# A nanobody against the helical face of a Cuscuta ACB domain

The site posed a problem of mixed chemistry: greasy side chains lay among acidic and basic ones, so a binder had to cover nonpolar surface while accommodating both kinds of charge. This largely helical patch belonged to an ACB domain-containing protein from Cuscuta sect. Cleistogrammica.

Target sequence: MGLKEEFEEHAAKAKLLPESTPNEDQLILYGLYKQATVGKVNTDRPGIFSMKERAKWDAWKAVEGKTKDEAMNDYITKVKALHETATSS

Starting nanobody (VHH): DVQLQASGGGSVQAGGSLRLSCVASQNISRFIVLGWYRQVPGSQRERVALILVRYPEYAGSVEGRFTISRDNAKNSIYLQMNNLKPEDSAVYYCRASTAHDYWGQGTQVTVSS

All structures came from modelling, and every effect on binding was a prediction from those models, not a measurement. Residues are numbered sequentially along each chain, without an antibody numbering scheme. Each mutant was made from, and compared with, the best design so far, called the template.

## CDR2 and CDR3 at the charged flanks

R54N, in CDR2, strengthened the modelled interaction. The binder's Arg54 had rested against the target's Asp58 and Arg45, bringing two positive charges together. Asn54 hydrogen-bonded to Asp58, while the binder's Thr98 gained contact with the target's Leu32. Relieving the repulsion while still engaging the acid probably helped, and this mutant became the template.

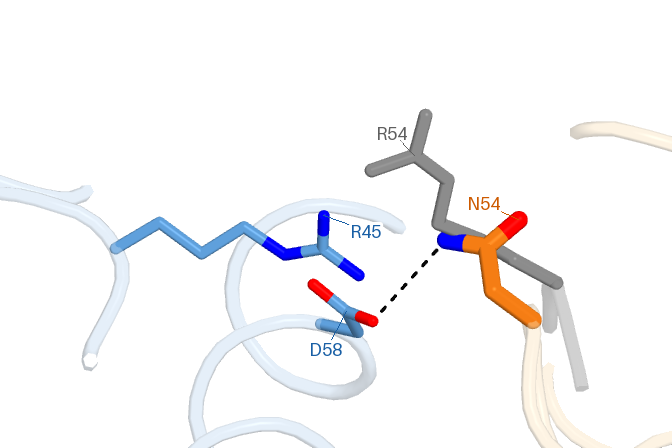
R54N near the target's Arg45 and Asp58, with the old side chain gray, the new one orange and target residues blue. Here and below, any dashes link polar atoms that lie close in one sampled model; the discussion ignores those that don't recur across predictions.

With R95Y, in CDR3, the modelled interaction became far weaker. The binder's Arg95 had formed a salt bridge with the target's Asp25, despite lying near the target's Lys78. The tyrosine mutant could not be placed with confidence, so losing that ion pair was a plausible but unproven cause.

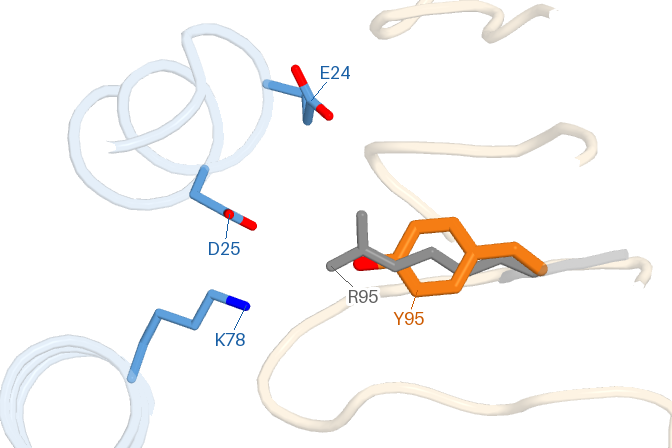
R95Y laid onto the earlier pose, with the target's Glu24, Asp25 and Lys78.

T98I, further along CDR3, left the predicted interaction about where it was. Threonine had touched the target's Leu32, whereas isoleucine lay against Val63 and Lys66. One contact had apparently been traded for others of similar worth, and Thr98 stayed.

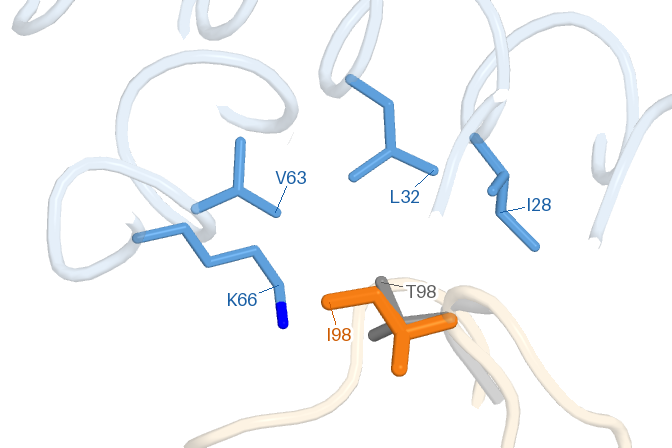
T98I among the target's Ile28, Leu32, Val63 and Lys66.

## CDR1 and the nonpolar patch

I32Q weakened the modelled interaction. The binder's Ile32 had nestled among the target's Leu27, Ile28, Ala59 and Val63. Glutamine kept some of that packing and hydrogen-bonded to the backbone of Ile28 and Ala59. Elsewhere, the binder's Tyr55 gained a hydrogen bond to the target's Arg54, and Thr98 left the target's Leu32. The new bonds seemed poor repayment for burying an amide among hydrocarbons.

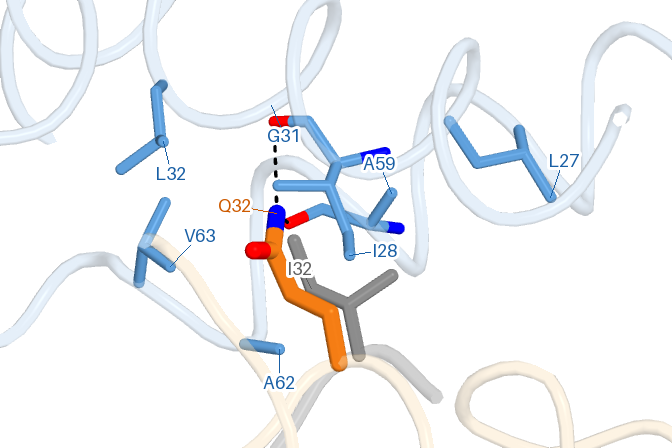
I32Q with the target's Leu27, Ile28, Ala59, Val63 and their neighbours.

S29K made no appreciable difference to the prediction. Serine had only grazed the target's Ala62, and lysine found no lasting partner, as might be expected at an exposed edge. The binder's Tyr55 picked up contact with the target's Arg54, but the edit was not kept.

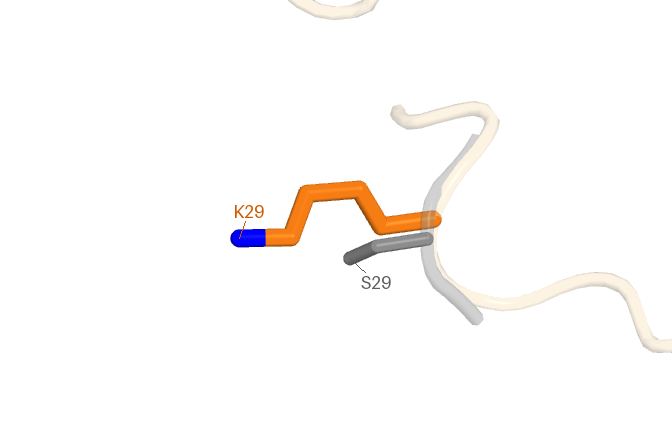
S29K, with no target residue near enough to be drawn.

After V33I, the modelled interaction was much weaker. Both side chains lay against the target's Glu24 and Ile28, although the binder's Thr98 lost touch with the target's Leu32. The contacts hardly explained so large a drop; perhaps a snug space had no room for the extra carbon.

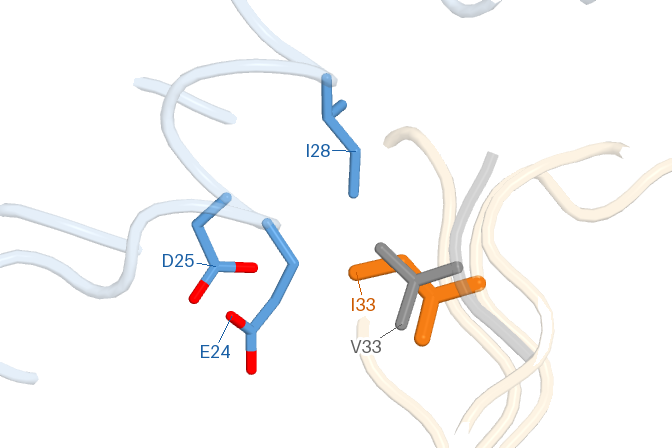
V33I beside the target's Glu24, Asp25 and Ile28.

## The rim of the interface

D101N, in CDR3, gave a weaker modelled interaction. The binder's Asp101 had just brushed the target's Lys78, and asparagine made no consistent contact. The salt bridge from the binder's Arg95 to the target's Asp25 also vanished, suggesting that the carboxylate had helped position that arginine.

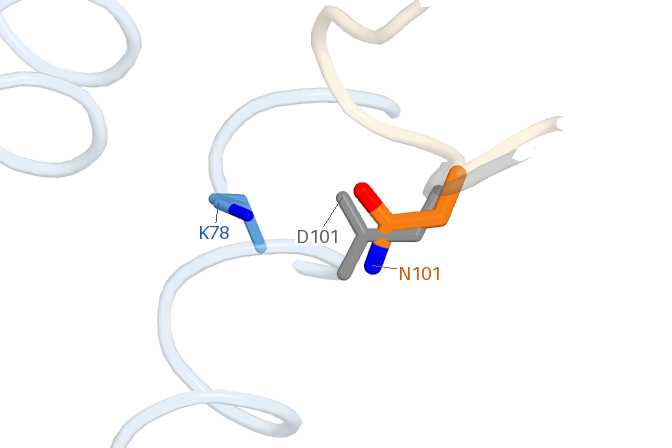
D101N near the target's Lys78.

The modelled interaction grew stronger with E57D, in CDR2. Neither acid held on to the target, but the binder's nearby Tyr55 now both packed against and hydrogen-bonded to the target's Arg54. The shorter side chain may have let the loop settle differently, an indirect effect at most. Asp57 joined Asn54 in the template.

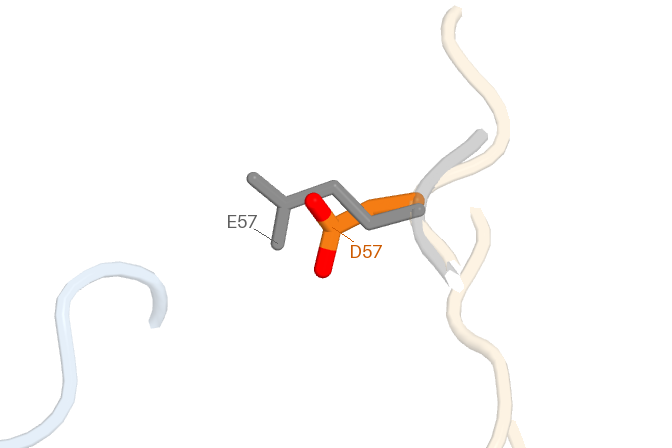
E57D, with no target residue within drawing range.

Y55F, in the same loop, sharply weakened the modelled interaction. The binder's Tyr55 had hydrogen-bonded to the target's Arg45 and Arg54 and lain against Met51, Arg54 and Ala55. The mutant adopted a different pose, with Phe55 against the target's Glu24. Because the whole binder had moved, the loss could not be read as the worth of one hydroxyl.

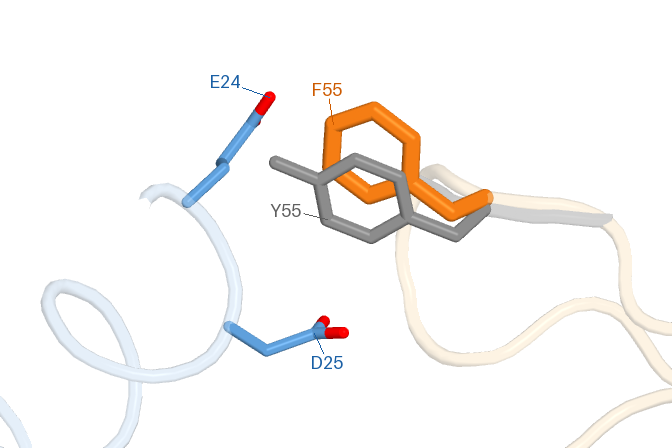
Y55F with the old binder laid onto the new pose, beside the target's Glu24 and Asp25.

## The CDR3 tip

A99H neither strengthened nor weakened the modelled interaction noticeably. Histidine leaned on the target's Asp74 just as alanine had, so the ring appeared to be accommodated without adding anything. The template kept Ala99.

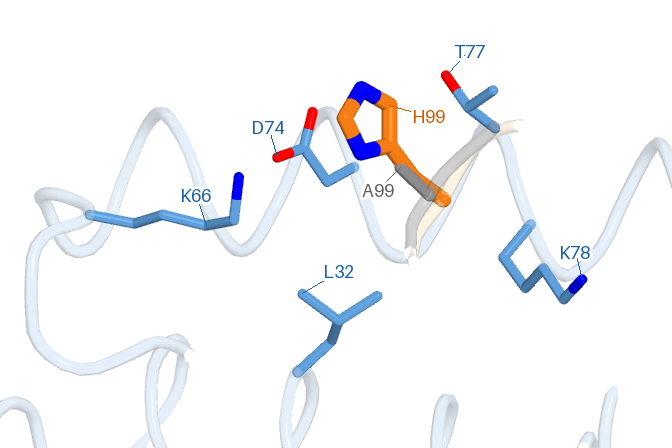
A99H with the target's Asp74, Thr77, Lys78 and nearby residues.

A99W made the modelled interaction far weaker. Tryptophan reached the target's Thr77 as well as Asp74, but the binder's Ile32 came away from the target's Leu27. The bulky indole may have levered the binder off the nonpolar patch.

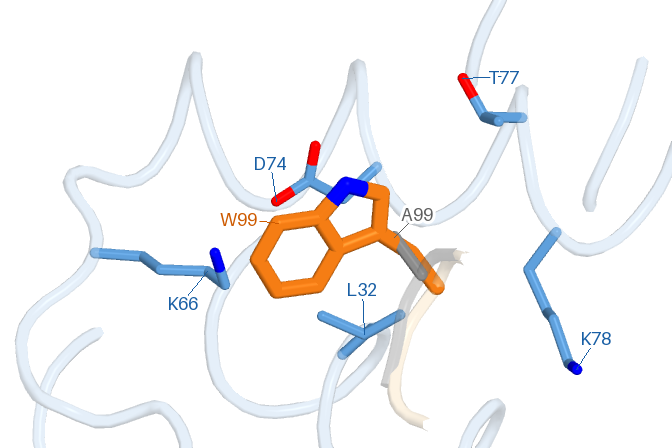
A99W with the target's Asp74, Thr77, Lys78 and nearby residues.

T98L produced a stronger modelled interaction. In this template, threonine only skimmed the target's Ile28, Leu32, Val63, Lys66 and Lys78, whereas leucine settled against both Leu32 and Val63. The binder's Ser97 also gained a hydrogen bond to the target's Lys78, and Ala99 met the target's Thr77. Since isoleucine had brought no gain earlier, leucine's shape probably mattered along with its hydrophobicity. Leu98 was carried forward.

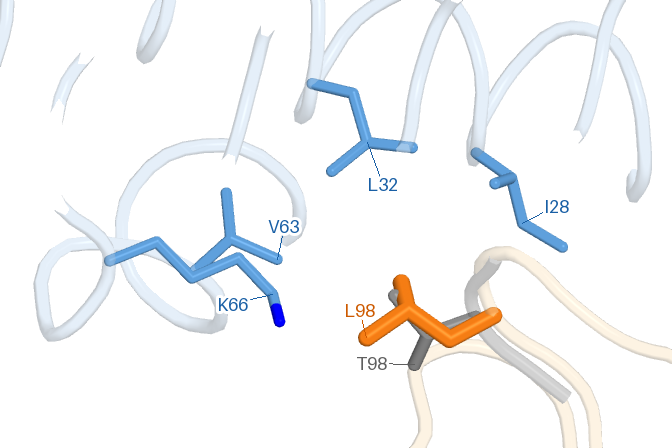
T98L among the target's Ile28, Leu32, Val63 and Lys66.

S97T, next door, greatly weakened the modelled interaction. Serine's hydrogen bond to the target's Lys78 gave way to glancing contact with Ile28 and Lys78. The binder's Arg95 lost its bridge to the target's Asp25, Asp101 drew away from that same acid, and Val53 shifted from the target's Ala62 to Ala59. The added methyl seemed to disturb the seating of the whole loop.

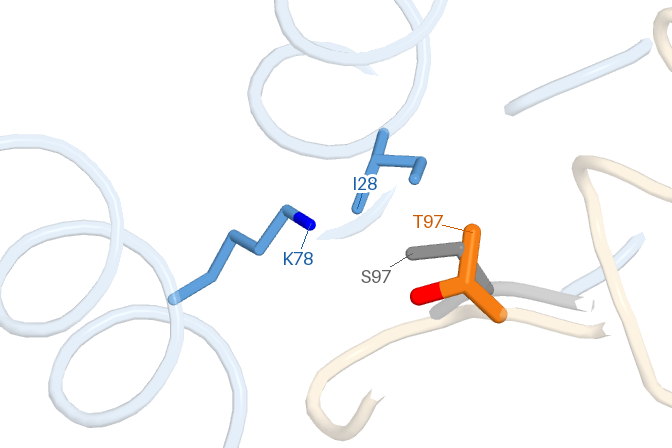
S97T between the target's Ile28 and Lys78.

## CDR2 and the adjoining CDR1 surface

With Y55N, the predicted interaction was essentially unchanged. Tyrosine's hydrogen bonds to the target's Arg45 and Arg54 disappeared, as did its packing along Met51, Arg54, Ala55 and Asp58. Asn55 instead took over the bond to Asp58 from the binder's Asn54. So much contact lost at so little cost suggested a forgiving position, though Tyr55 stayed.

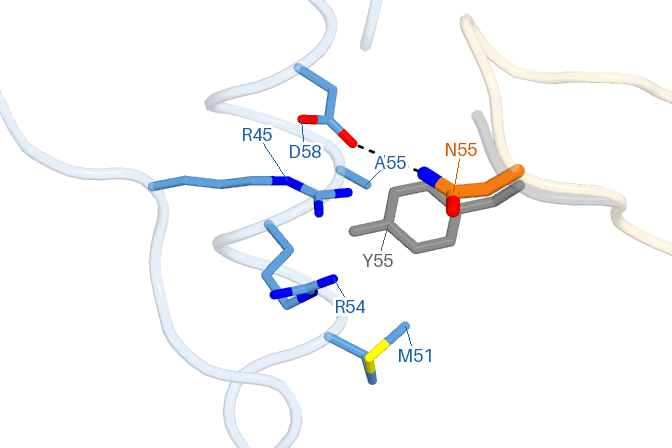
Y55N with the target's Arg45, Met51, Arg54, Ala55 and Asp58.

Y55F, tried again now that the template carried Leu98, left the modelled interaction about level. The ring lost tyrosine's hydrogen bonds but stayed against the target's Met51, Arg54 and Ala55, while the binder's Asn54 packed closer to the target's Asp58. The hydroxyl thus looked dispensable here, perhaps because Leu98 steadied the pose. The edit was not adopted.

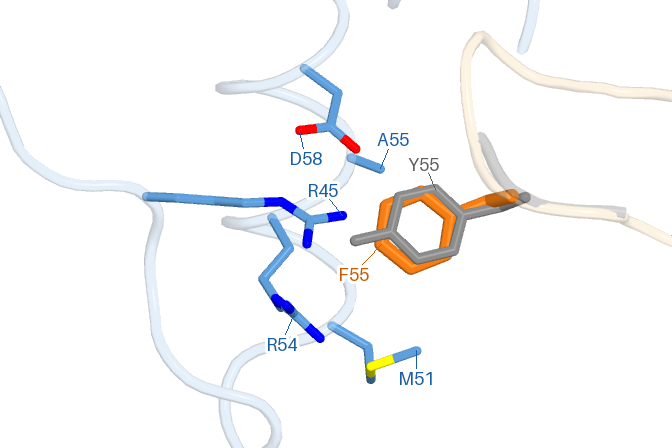
Y55F with the target's Arg45, Met51, Arg54, Ala55 and Asp58.

A much weaker modelled interaction followed L52F, in CDR2. Phenylalanine kept leucine's contacts with the target's Glu24 and Leu27 and added Ala59. The binder's Ile32, Arg95 and Leu98 also made new contacts, with the target's Ala62, Glu24 and Lys78 respectively. However, Asn54 lost its bond to the target's Asp58, and Tyr55 lost its packing on Met51 and its bond to the target's Arg54. The larger ring probably pushed CDR2 out of place.

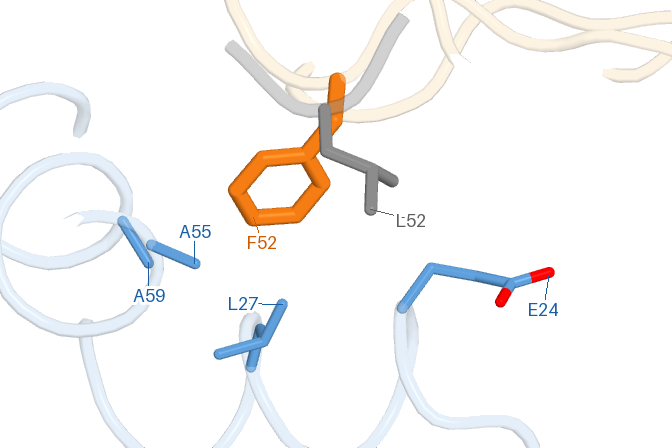
L52F with the target's Glu24, Leu27, Ala55 and Ala59.

V33E, in CDR1, weakened the modelled interaction severely. Valine had fitted against the target's Glu24 and Ile28, but the glutamate mutant yielded no reliable pose. A longer side chain would presumably crowd this spot, as isoleucine may have done, while also setting one acid against another.

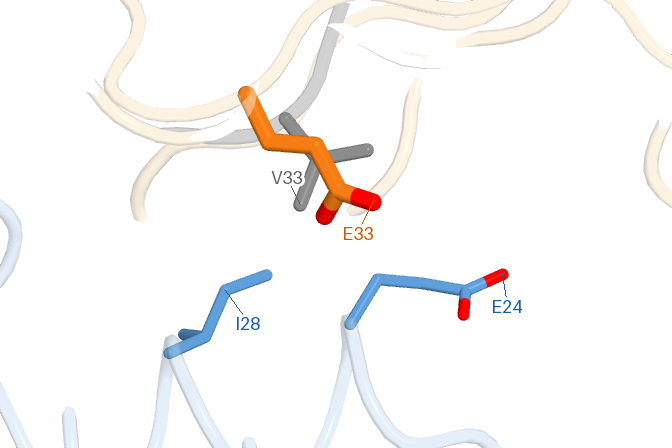
V33E laid onto the earlier pose, with the target's Glu24 and Ile28.

Y55R had little net effect on the modelled interaction. Of tyrosine's contacts, arginine retained only that with the target's Met51, and the binder's Asn54 lost its bond to the target's Asp58. The contacts did not explain why this was tolerated near two target arginines. The template kept Tyr55.

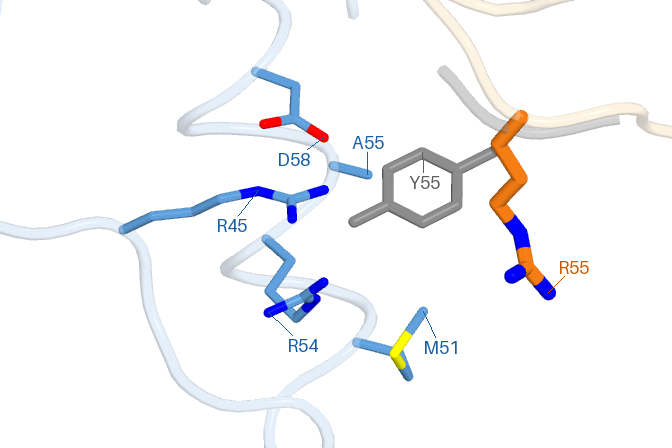
Y55R with the target's Arg45, Met51, Arg54, Ala55 and Asp58.

## The whole interface

The best design combined R54N, E57D and T98L. Its interface was modelled with confidence, and its predicted interaction was far stronger than that of the starting nanobody.

Final sequence: DVQLQASGGGSVQAGGSLRLSCVASQNISRFIVLGWYRQVPGSQRERVALILVNYPDYAGSVEGRFTISRDNAKNSIYLQMNNLKPEDSAVYYCRASLAHDYWGQGTQVTVSS

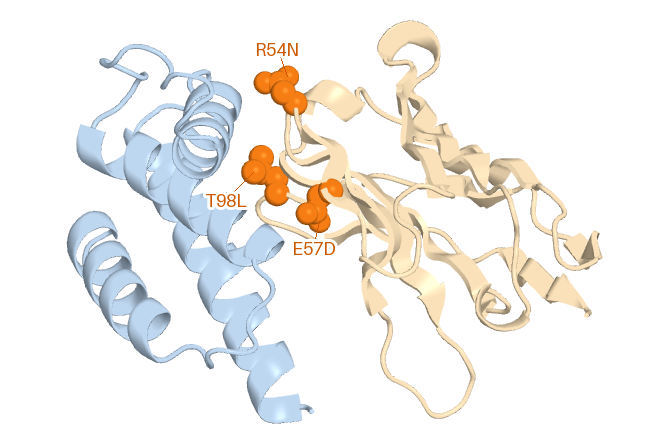
The final complex, with the target pale blue, the binder pale orange and the changed side chains as orange spheres.

The predictions favored closely fitted aliphatic side chains over the nonpolar patch: the binder's Ile32 on the target's Ile28, Ala59 and Val63, Val33 on Glu24 and Ile28, Leu52 on Glu24 and Leu27, and Leu98 on Leu32 and Val63. The binder's Tyr37, Leu50 and Val53 also contributed contacts but were never varied.

Around that core, they favored matched polar partners: the binder's Arg95 for the target's Asp25, Ser97 and Asp101 for Lys78, and neutral Asn54 for Asp58. Aspartate was preferred to glutamate at binder position 57, without direct contact. Position 29 accepted lysine, and position 55 accepted varied side chains once Leu98 was present.

The changes to avoid, by these predictions, were extra bulk at binder positions 33, 52 and 97, tryptophan at 99, polar or acidic groups at 32 and 33, a positive charge at 54 beside the target's Arg45, and loss of the charges at 95 and 101.